# Shaping an antibody Fv against a Streptomyces acyl carrier protein

This site on the Streptomyces acyl carrier protein offers little hydrophobic surface to bury. Aspartates and threonines sit beside lysine and arginine across loops and helices, so a binder has to replace the water around those groups with well-placed partners while covering the few nonpolar patches between them.

Target sequence: MTAYDTLKKIFVDDLKVPDDLIAPDATLKDIEFDSLALVELTVILERDLGVEIHEDELKELATLGDMARLVDERVAQAHA

Starting Fv: VH: QVQLQESGPGLVKPSETLSLTCTVSGFSVNKYNSHWVRQAPGKGLEWLGVIQRMGDTFYNTPFTSRLTISVDTSKNQFSLKLSSVTAADTAVYYCARMDHSVLDHWGQGTLVTVSS VL: EIVLTQSPDFQSVTPKEKVTITCRASYSAEDVLHWYQQKPDQSPKLLIKHANELESGIPSRFSGSGSGTDFTLTINSLEAEDAATYYCQQGMSLPLTFGQGTKLEIK

Co-folded model of the target and the binder:
Amino acid sequence: MTAYDTLKKIFVDDLKVPDDLIAPDATLKDIEFDSLALVELTVILERDLGVEIHEDELKELATLGDMARLVDERVAQAHA
Amino acid sequence: QVQLQESGPGLVKPSETLSLTCTVSGFSVNKYNSHWVRQAPGKGLEWLGVIQRMGDTFYNTPFTSRLTISVDTSKNQFSLKLSSVTAADTAVYYCARMDHSVLDHWGQGTLVTVSS
Amino acid sequence: EIVLTQSPDFQSVTPKEKVTITCRASYSAEDVLHWYQQKPDQSPKLLIKHANELESGIPSRFSGSGSGTDFTLTINSLEAEDAATYYCQQGMSLPLTFGQGTKLEIK
């Protein structure tokens, strides 16, 4: 399962984002994320994937596709 | 029918600002992500940047200091300004619409030549 | 940034033969990989979206396959009108990137 697929499941199942709003070119605005949703996402990422990603790092990303790449890099680093 | 059309001057002097407008029809510019792509003569395609439907802009790294993309929803247009141009900026400039991460419709392109 | 490398750069092909063009990504693009055809003095035209979905109005002799880092565009029974340059493009992450292009000529 890819990092993007994992993120999409978190968005839909845990964060209740409508499935049709989620695409690699979508932004945090497109999925209506606020600061609380971002903090909740960081908690879920640590719980489920064991990675530490700060809210500030997520805010700086252009798209959900870019977020998936960041998560994938951090998972790879944690594995090493 | 979805259409995009580039317009603007075909000749720009070095050090000046290249300015283009894309007029769209068949869809509303604020419902899709709007992109600029260019192609130097005999070369491949180069992505310049995007203005997202919600207004955020993202530029390819070489252009972050020189490129501005903007939108005018009332005219159903989006625009490109590239400052401090050189001969290396001579290219055909395309506007394109993104739908579900694919550039599905492109303008016909407009050649801009940077020359003294 | 995801670098896309196409192969071959150029190919001269006999009509009615099968053509295969490859695109390799330096980082996974998943299925967000698209193929365009560009004829001289024309804008790019979308052929295949999301690796394997044929765009409406495109002849069925075109097909796409692959996911992750290795992608293929196939033209079965090449026709003279297929002489063009073909580009892959990833939409997974910014900056958007294109392959360097593959020019097909018909013998």

All structures here are computed, and each outcome comes from comparing predicted interfaces rather than from a measurement. Binder residues are marked HC (heavy chain) or LC (light chain), and numbering runs sequentially along each chain. Every round mutates the running best, initially the starting Fv.

## Heavy-chain contacts with target K29 and D25

Round 1 tries HC D56->W in CDR-H2, for a large predicted loss. The aspartate lies against target K29 and forms a salt bridge with it, whereas the tryptophan variant cannot be placed reliably on the target. Lost charge and added bulk are both plausible causes.

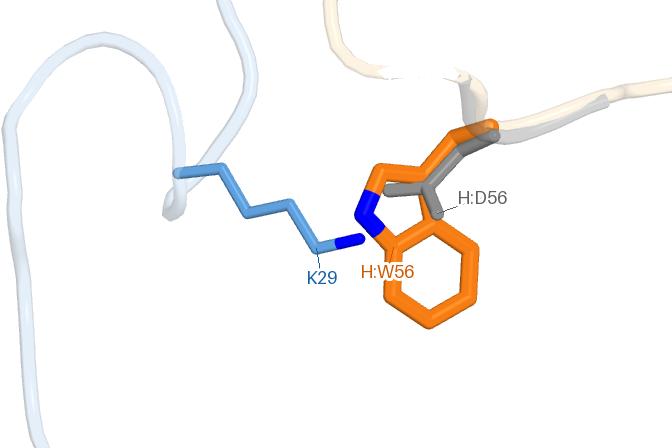
HC D56->W laid onto the earlier pose near target K29, with the old side chain gray, the new one orange and the target's residues blue. Each close-up shows one of several predicted models, with close polar atoms joined by dashes; a bond that most other predictions lack is treated as absent in the text.

In round 2, HC D56->K scores far below the start. Again there is no dependable pose to inspect, but a positive charge in place of target K29's acidic partner would be expected to repel that lysine.

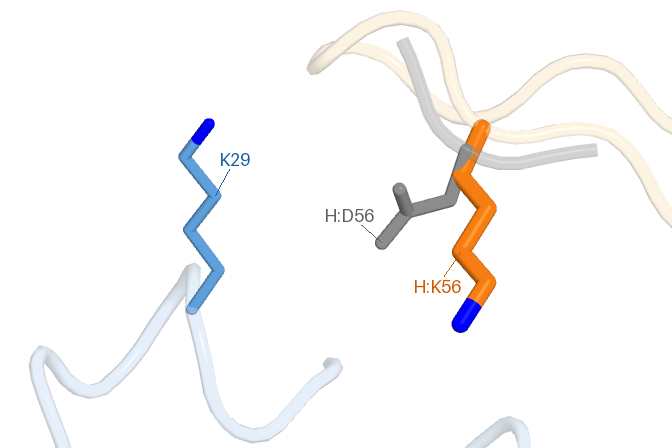
HC D56->K beside target K29.

Round 3 moves to CDR-H3 with HC M98->T, which underperforms badly in silico. The methionine rests against target D25, a loop residue that also takes hydrogen bonds from HC N33 and HC S101. The threonine variant's placement is uncertain, though a short, branched side chain may cover that aspartate less well.

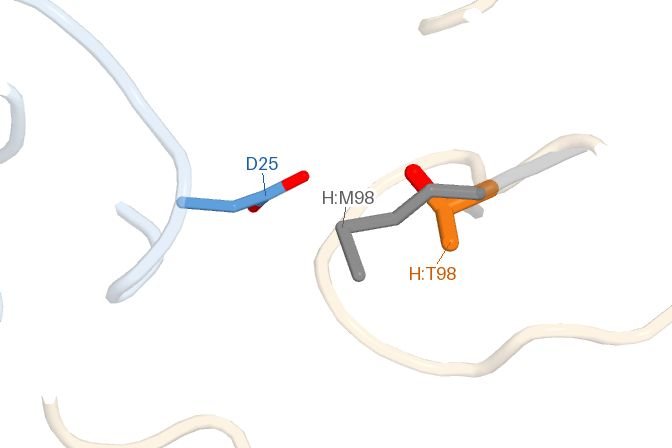
HC M98->T laid onto the earlier pose, with target D25.

## CDR-L3, CDR-H2 and the threonine-bearing loops

LC L94->Q, in round 4, brings a predicted gain and becomes the running best. The leucine touches target T63 and hydrogen bonds to target D66 through its backbone. Glutamine keeps only the backbone bond, so the contacts do not explain the gain. A polar side chain may simply suit these polar surroundings.

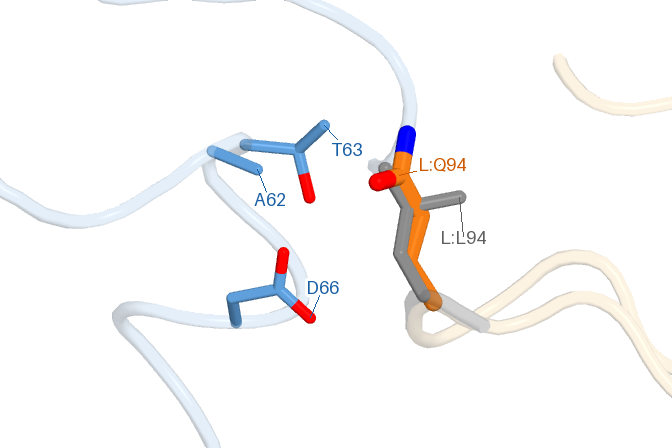
LC L94->Q with target A62, T63 and D66.

Round 5 tests HC D56->E, which is predicted to bind better and is carried forward. With one more methylene, glutamate reaches target T27, lying against it and forming a hydrogen bond. It still touches target K29, although the salt bridge is gone. The likely benefit is extra reach while keeping a charge compatible with the lysine.

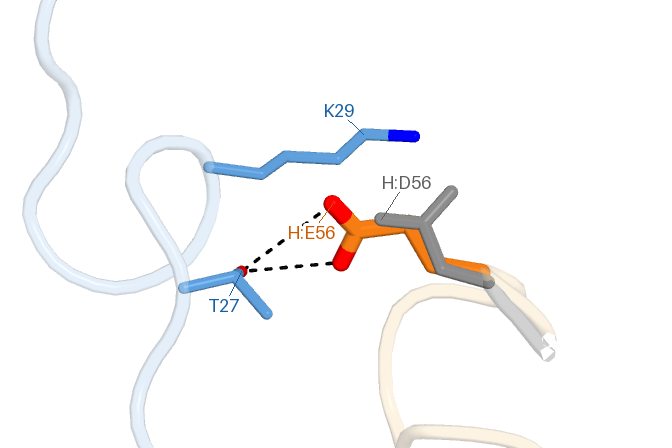
HC D56->E with target T27 and K29.

Round 6 combines HC E56->M + HC F58->Y + LC S93->M and scores far below the running best. Beforehand, HC E56 bonds to target T27, HC F58 covers target T27 and A62, and LC S93 only grazes target D66 and R69. The variant has no reliable pose. Losing the acid is a reasonable suspect after rounds 1 and 2, but the three effects cannot be separated.

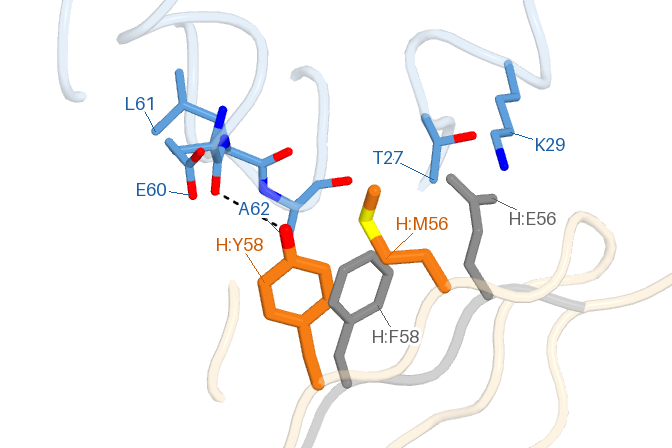
HC F58->Y and HC E56->M with target T27, K29, E60, L61 and A62.

For round 7, HC M54->R + LC E30->M + LC Q94->T gives a large predicted loss. HC R54 keeps the contact with target K29, adding a hydrogen bond to its backbone and a salt bridge to target D30. LC T94 adds a bond to target D66. LC M30 stays against target T2 and Y4, shedding both the hydrogen bond to T2 and a like-charge approach to target D5. These mostly attractive changes do not account for the result, and no single mutation can be blamed.

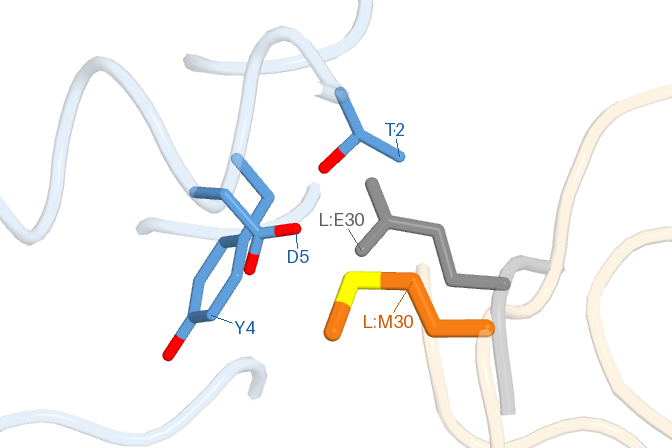
LC E30->M with target T2, Y4 and D5.

HC E56->K is round 8, and it is predicted to bind much worse. The glutamate's fit against target T27 and K29 gives way to an uncertain pose. Lysine has now fared poorly in two backgrounds, which suggests that a long side chain is no help here when its charge matches that of target K29.

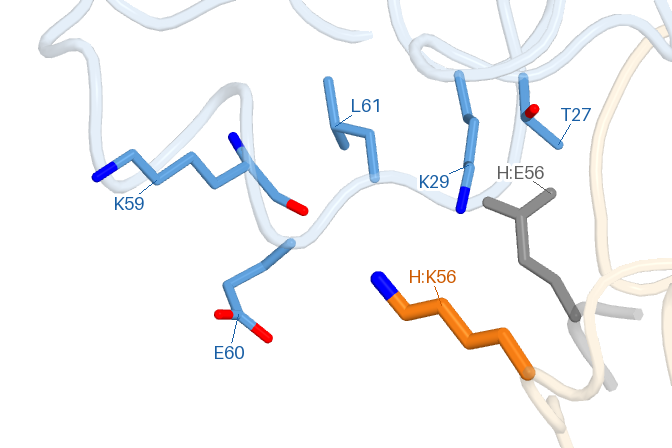
HC E56->K with target T27, K29, K59, E60 and L61.

## Around target D25

Round 9 applies HC M98->T to the current running best, and it scores below it. This time the contacts can be read: threonine hydrogen bonds to target D25 instead of packing against it. Elsewhere, HC M54 meets target D30, HC H100 meets target A23 and LC Q94 meets target T63, while LC E30 leaves target Y4. Methionine's cover over the aspartate appears to be worth more than another polar partner.

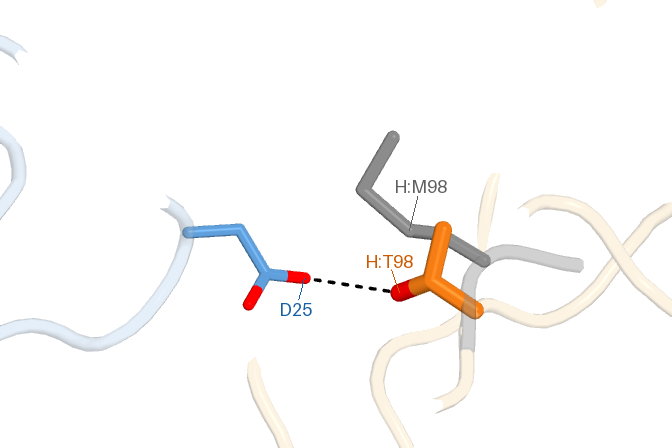
HC M98->T beside target D25.

In round 10, HC S101->N underperforms in silico. The serine hydrogen bonds to both the backbone and the side chain of target D25. Asparagine lies against target P24 and D25 but keeps only the bond to the backbone, perhaps because the larger amide fits awkwardly so close to the loop.

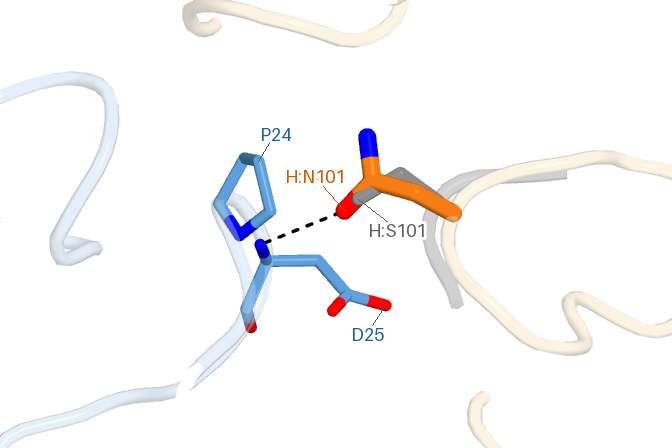
HC S101->N with target P24 and D25.

Round 11, HC N33->F in CDR-H1, produces a large predicted loss. Phenylalanine cannot supply the asparagine's hydrogen bond to target D25, and no trustworthy pose emerges. A bulky ring probably crowds the carboxylate while leaving it short of a donor.

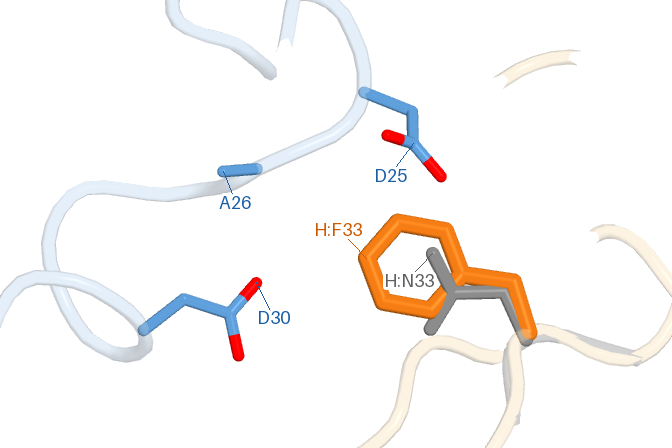
HC N33->F laid onto the earlier pose, with target D25, A26 and D30.

## The helical flank and the neighboring loop

With LC Y27->F in round 12, predicted binding is essentially unchanged, and the running best stands. This CDR-L1 tyrosine lies against target R69 and D72 and hydrogen bonds to the latter. Phenylalanine retains only the R69 contact, so the hydroxyl's bond seems to contribute little.

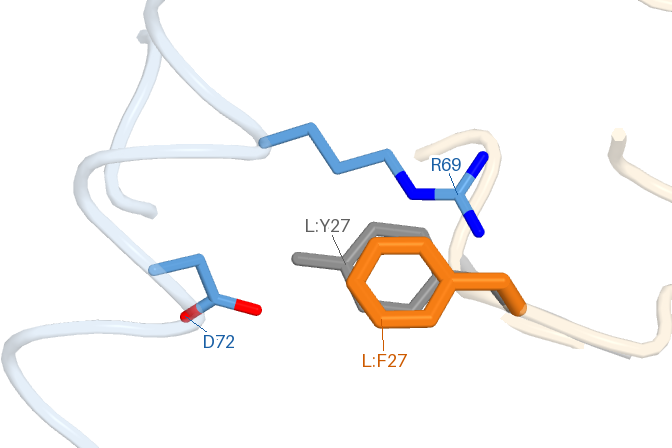
LC Y27->F with target R69 and D72.

Round 13 introduces HC S101->R, which scores far below the running best. Serine's close bonding to target D25 is replaced by a complex too uncertain to interpret. Arginine might look like a natural partner for an aspartate, but this result and the asparagine one both point to limited room.

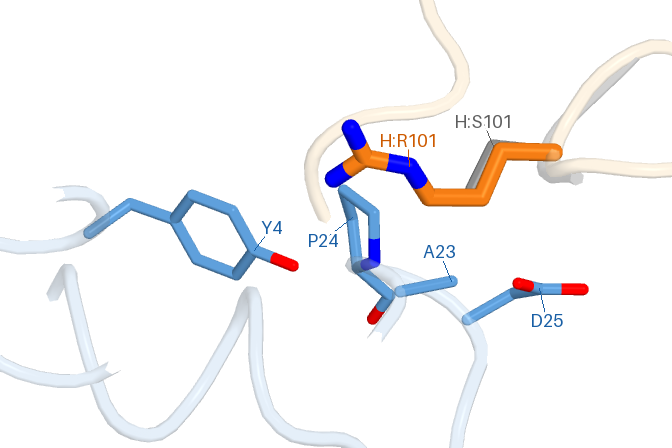
HC S101->R laid onto the earlier pose, with target Y4, A23, P24 and D25.

HC R53->N + HC M54->Q + LC M92->W, in round 14, is predicted to bind much worse. In the running best, HC R53 forms a salt bridge with target D30, HC M54 touches target K29, and LC M92 sits against target Y4, P24 and G65. The variant cannot be positioned with confidence. Lost charge, altered packing and tryptophan's bulk could each contribute.

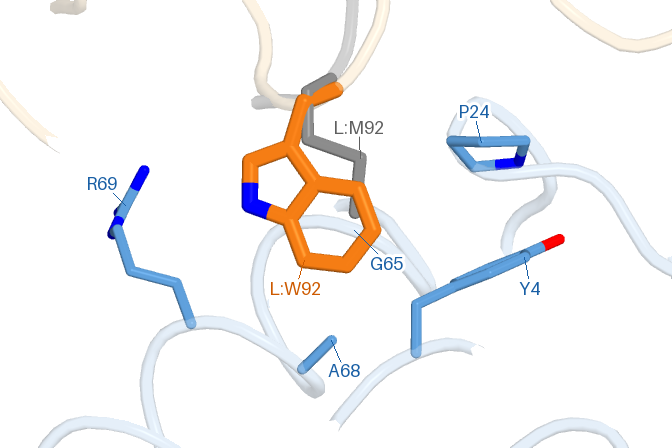
LC M92->W with target Y4, P24, G65, A68 and R69.

Round 15 tries LC E30->D, which scores level with the running best and is not kept. Aspartate preserves the contact and hydrogen bond with target T2 but no longer reaches target Y4. It also remains near target D5, so shortening the acid leaves that like-charge pairing unresolved.

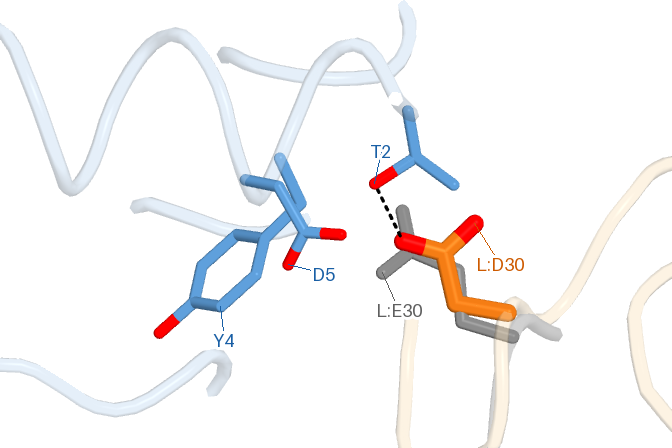
LC E30->D with target T2, Y4 and D5.

In round 16, LC Y27->A outperforms the running best in silico and replaces it. Alanine gives up the tyrosine's contacts with target D72 and only brushes target R69. Across the interface, HC Q52 gains a hydrogen bond to target D30, HC M54 comes against that residue, and HC R53 trades its salt bridge with it for a bond to its backbone. HC S101 stops packing against target D25, and LC E30 is no longer close to target D5. Removing the ring may let the Fv settle differently, since the local contacts alone do not explain a gain.

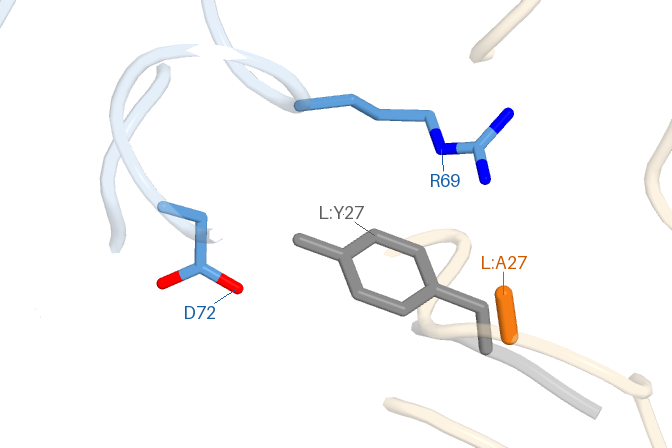
LC Y27->A with target R69 and D72.

Round 17 tests HC S101->A, with no appreciable predicted change, so serine stays. In this background the serine touches target P24 and bonds to target D25 through its own backbone, and alanine does both. Small size therefore seems more important than the hydroxyl.

The surrounding shifts look mixed. At target D30, the HC R53 salt bridge returns, the hydrogen bonds from HC Q52 and HC R53 go, and a like-charge approach by HC E56 disappears. The LC S28 backbone bonds to target R69, while LC E30 comes close to the acidic target D72.

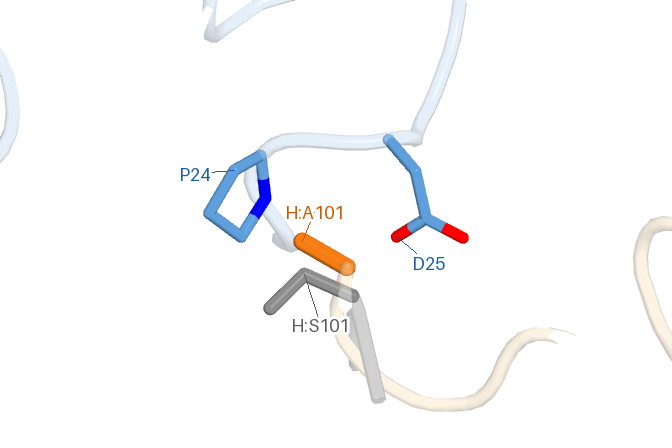
HC S101->A with target P24 and D25.

Round 18 combines HC S101->A + LC E30->Y + LC M92->L for a predicted gain, and all three are carried forward. LC Y30 loses the glutamate's hydrogen bonds to target T2 and the Y4 backbone but still lies against both residues. It also reaches target A68 and D72, bonding to the backbone of the first and the side chain of the second. LC L92 touches target G65 and R69 as methionine does, and HC A101 keeps serine's contacts while adding packing against target D25.

At target D30, the HC R53 salt bridge again replaces the hydrogen bonds from HC Q52 and HC R53, and HC M54 loses contact. The tyrosine is a tempting explanation, since it puts a neutral donor near acidic residues, but neither light-chain mutation is tested alone and the credit belongs to the combination.

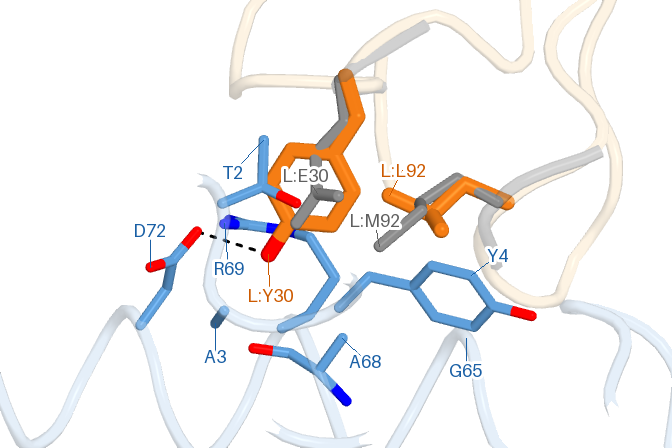
LC E30->Y and LC M92->L with target T2, A3, Y4, G65, A68, R69 and D72.

## The whole interface

The overall best is the round 18 design, which scores far above the start and has a confidently predicted interface. It carries HC D56->E + HC S101->A + LC Y27->A + LC E30->Y + LC M92->L + LC L94->Q.

Final Fv: VH: QVQLQESGPGLVKPSETLSLTCTVSGFSVNKYNSHWVRQAPGKGLEWLGVIQRMGETFYNTPFTSRLTISVDTSKNQFSLKLSSVTAADTAVYYCARMDHAVLDHWGQGTLVTVSS VL: EIVLTQSPDFQSVTPKEKVTITCRASASAYDVLHWYQQKPDQSPKLLIKHANELESGIPSRFSGSGSGTDFTLTINSLEAEDAATYYCQQGLSQPLTFGQGTKLEIK

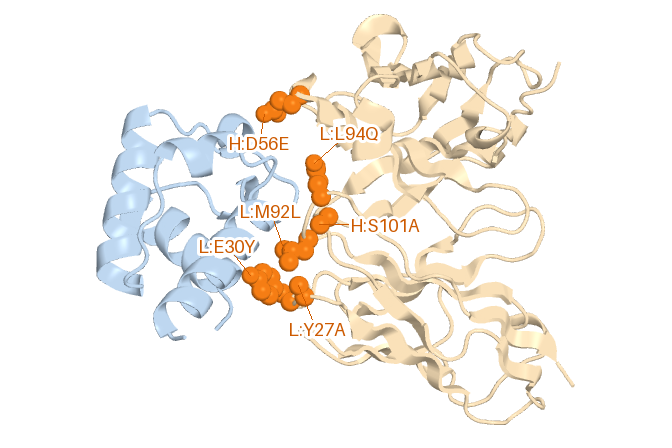
The whole final complex, with the target pale blue, the binder pale orange and the side chains that differ from the start as orange spheres.

The predictions favor a close fit around target D25: hydrogen bonds from HC N33 and HC Q52, cover from HC M98, and a small residue, serine or alanine, at HC 101. Beside target T27 and K29 they favor an acid at HC 56, with glutamate ahead of aspartate. HC R53, HC M54 and HC F58 complete that patch against target D30, K29 and A62, although their individual contributions remain untested.

On the light chain, the predictions prefer alanine to an aromatic ring at LC 27, and glutamine to leucine at LC 94, whose backbone bonds to target D66. Tyrosine at LC 30 and leucine at LC 92 suit the helical flank as part of a set with HC A101.

The choices to avoid, by these predictions, are lysine or tryptophan at HC 56, phenylalanine at HC 33, threonine at HC 98 and larger side chains at HC 101. On this polar surface, suitable size and compatible charge appear to be better guides than an extra modelled hydrogen bond.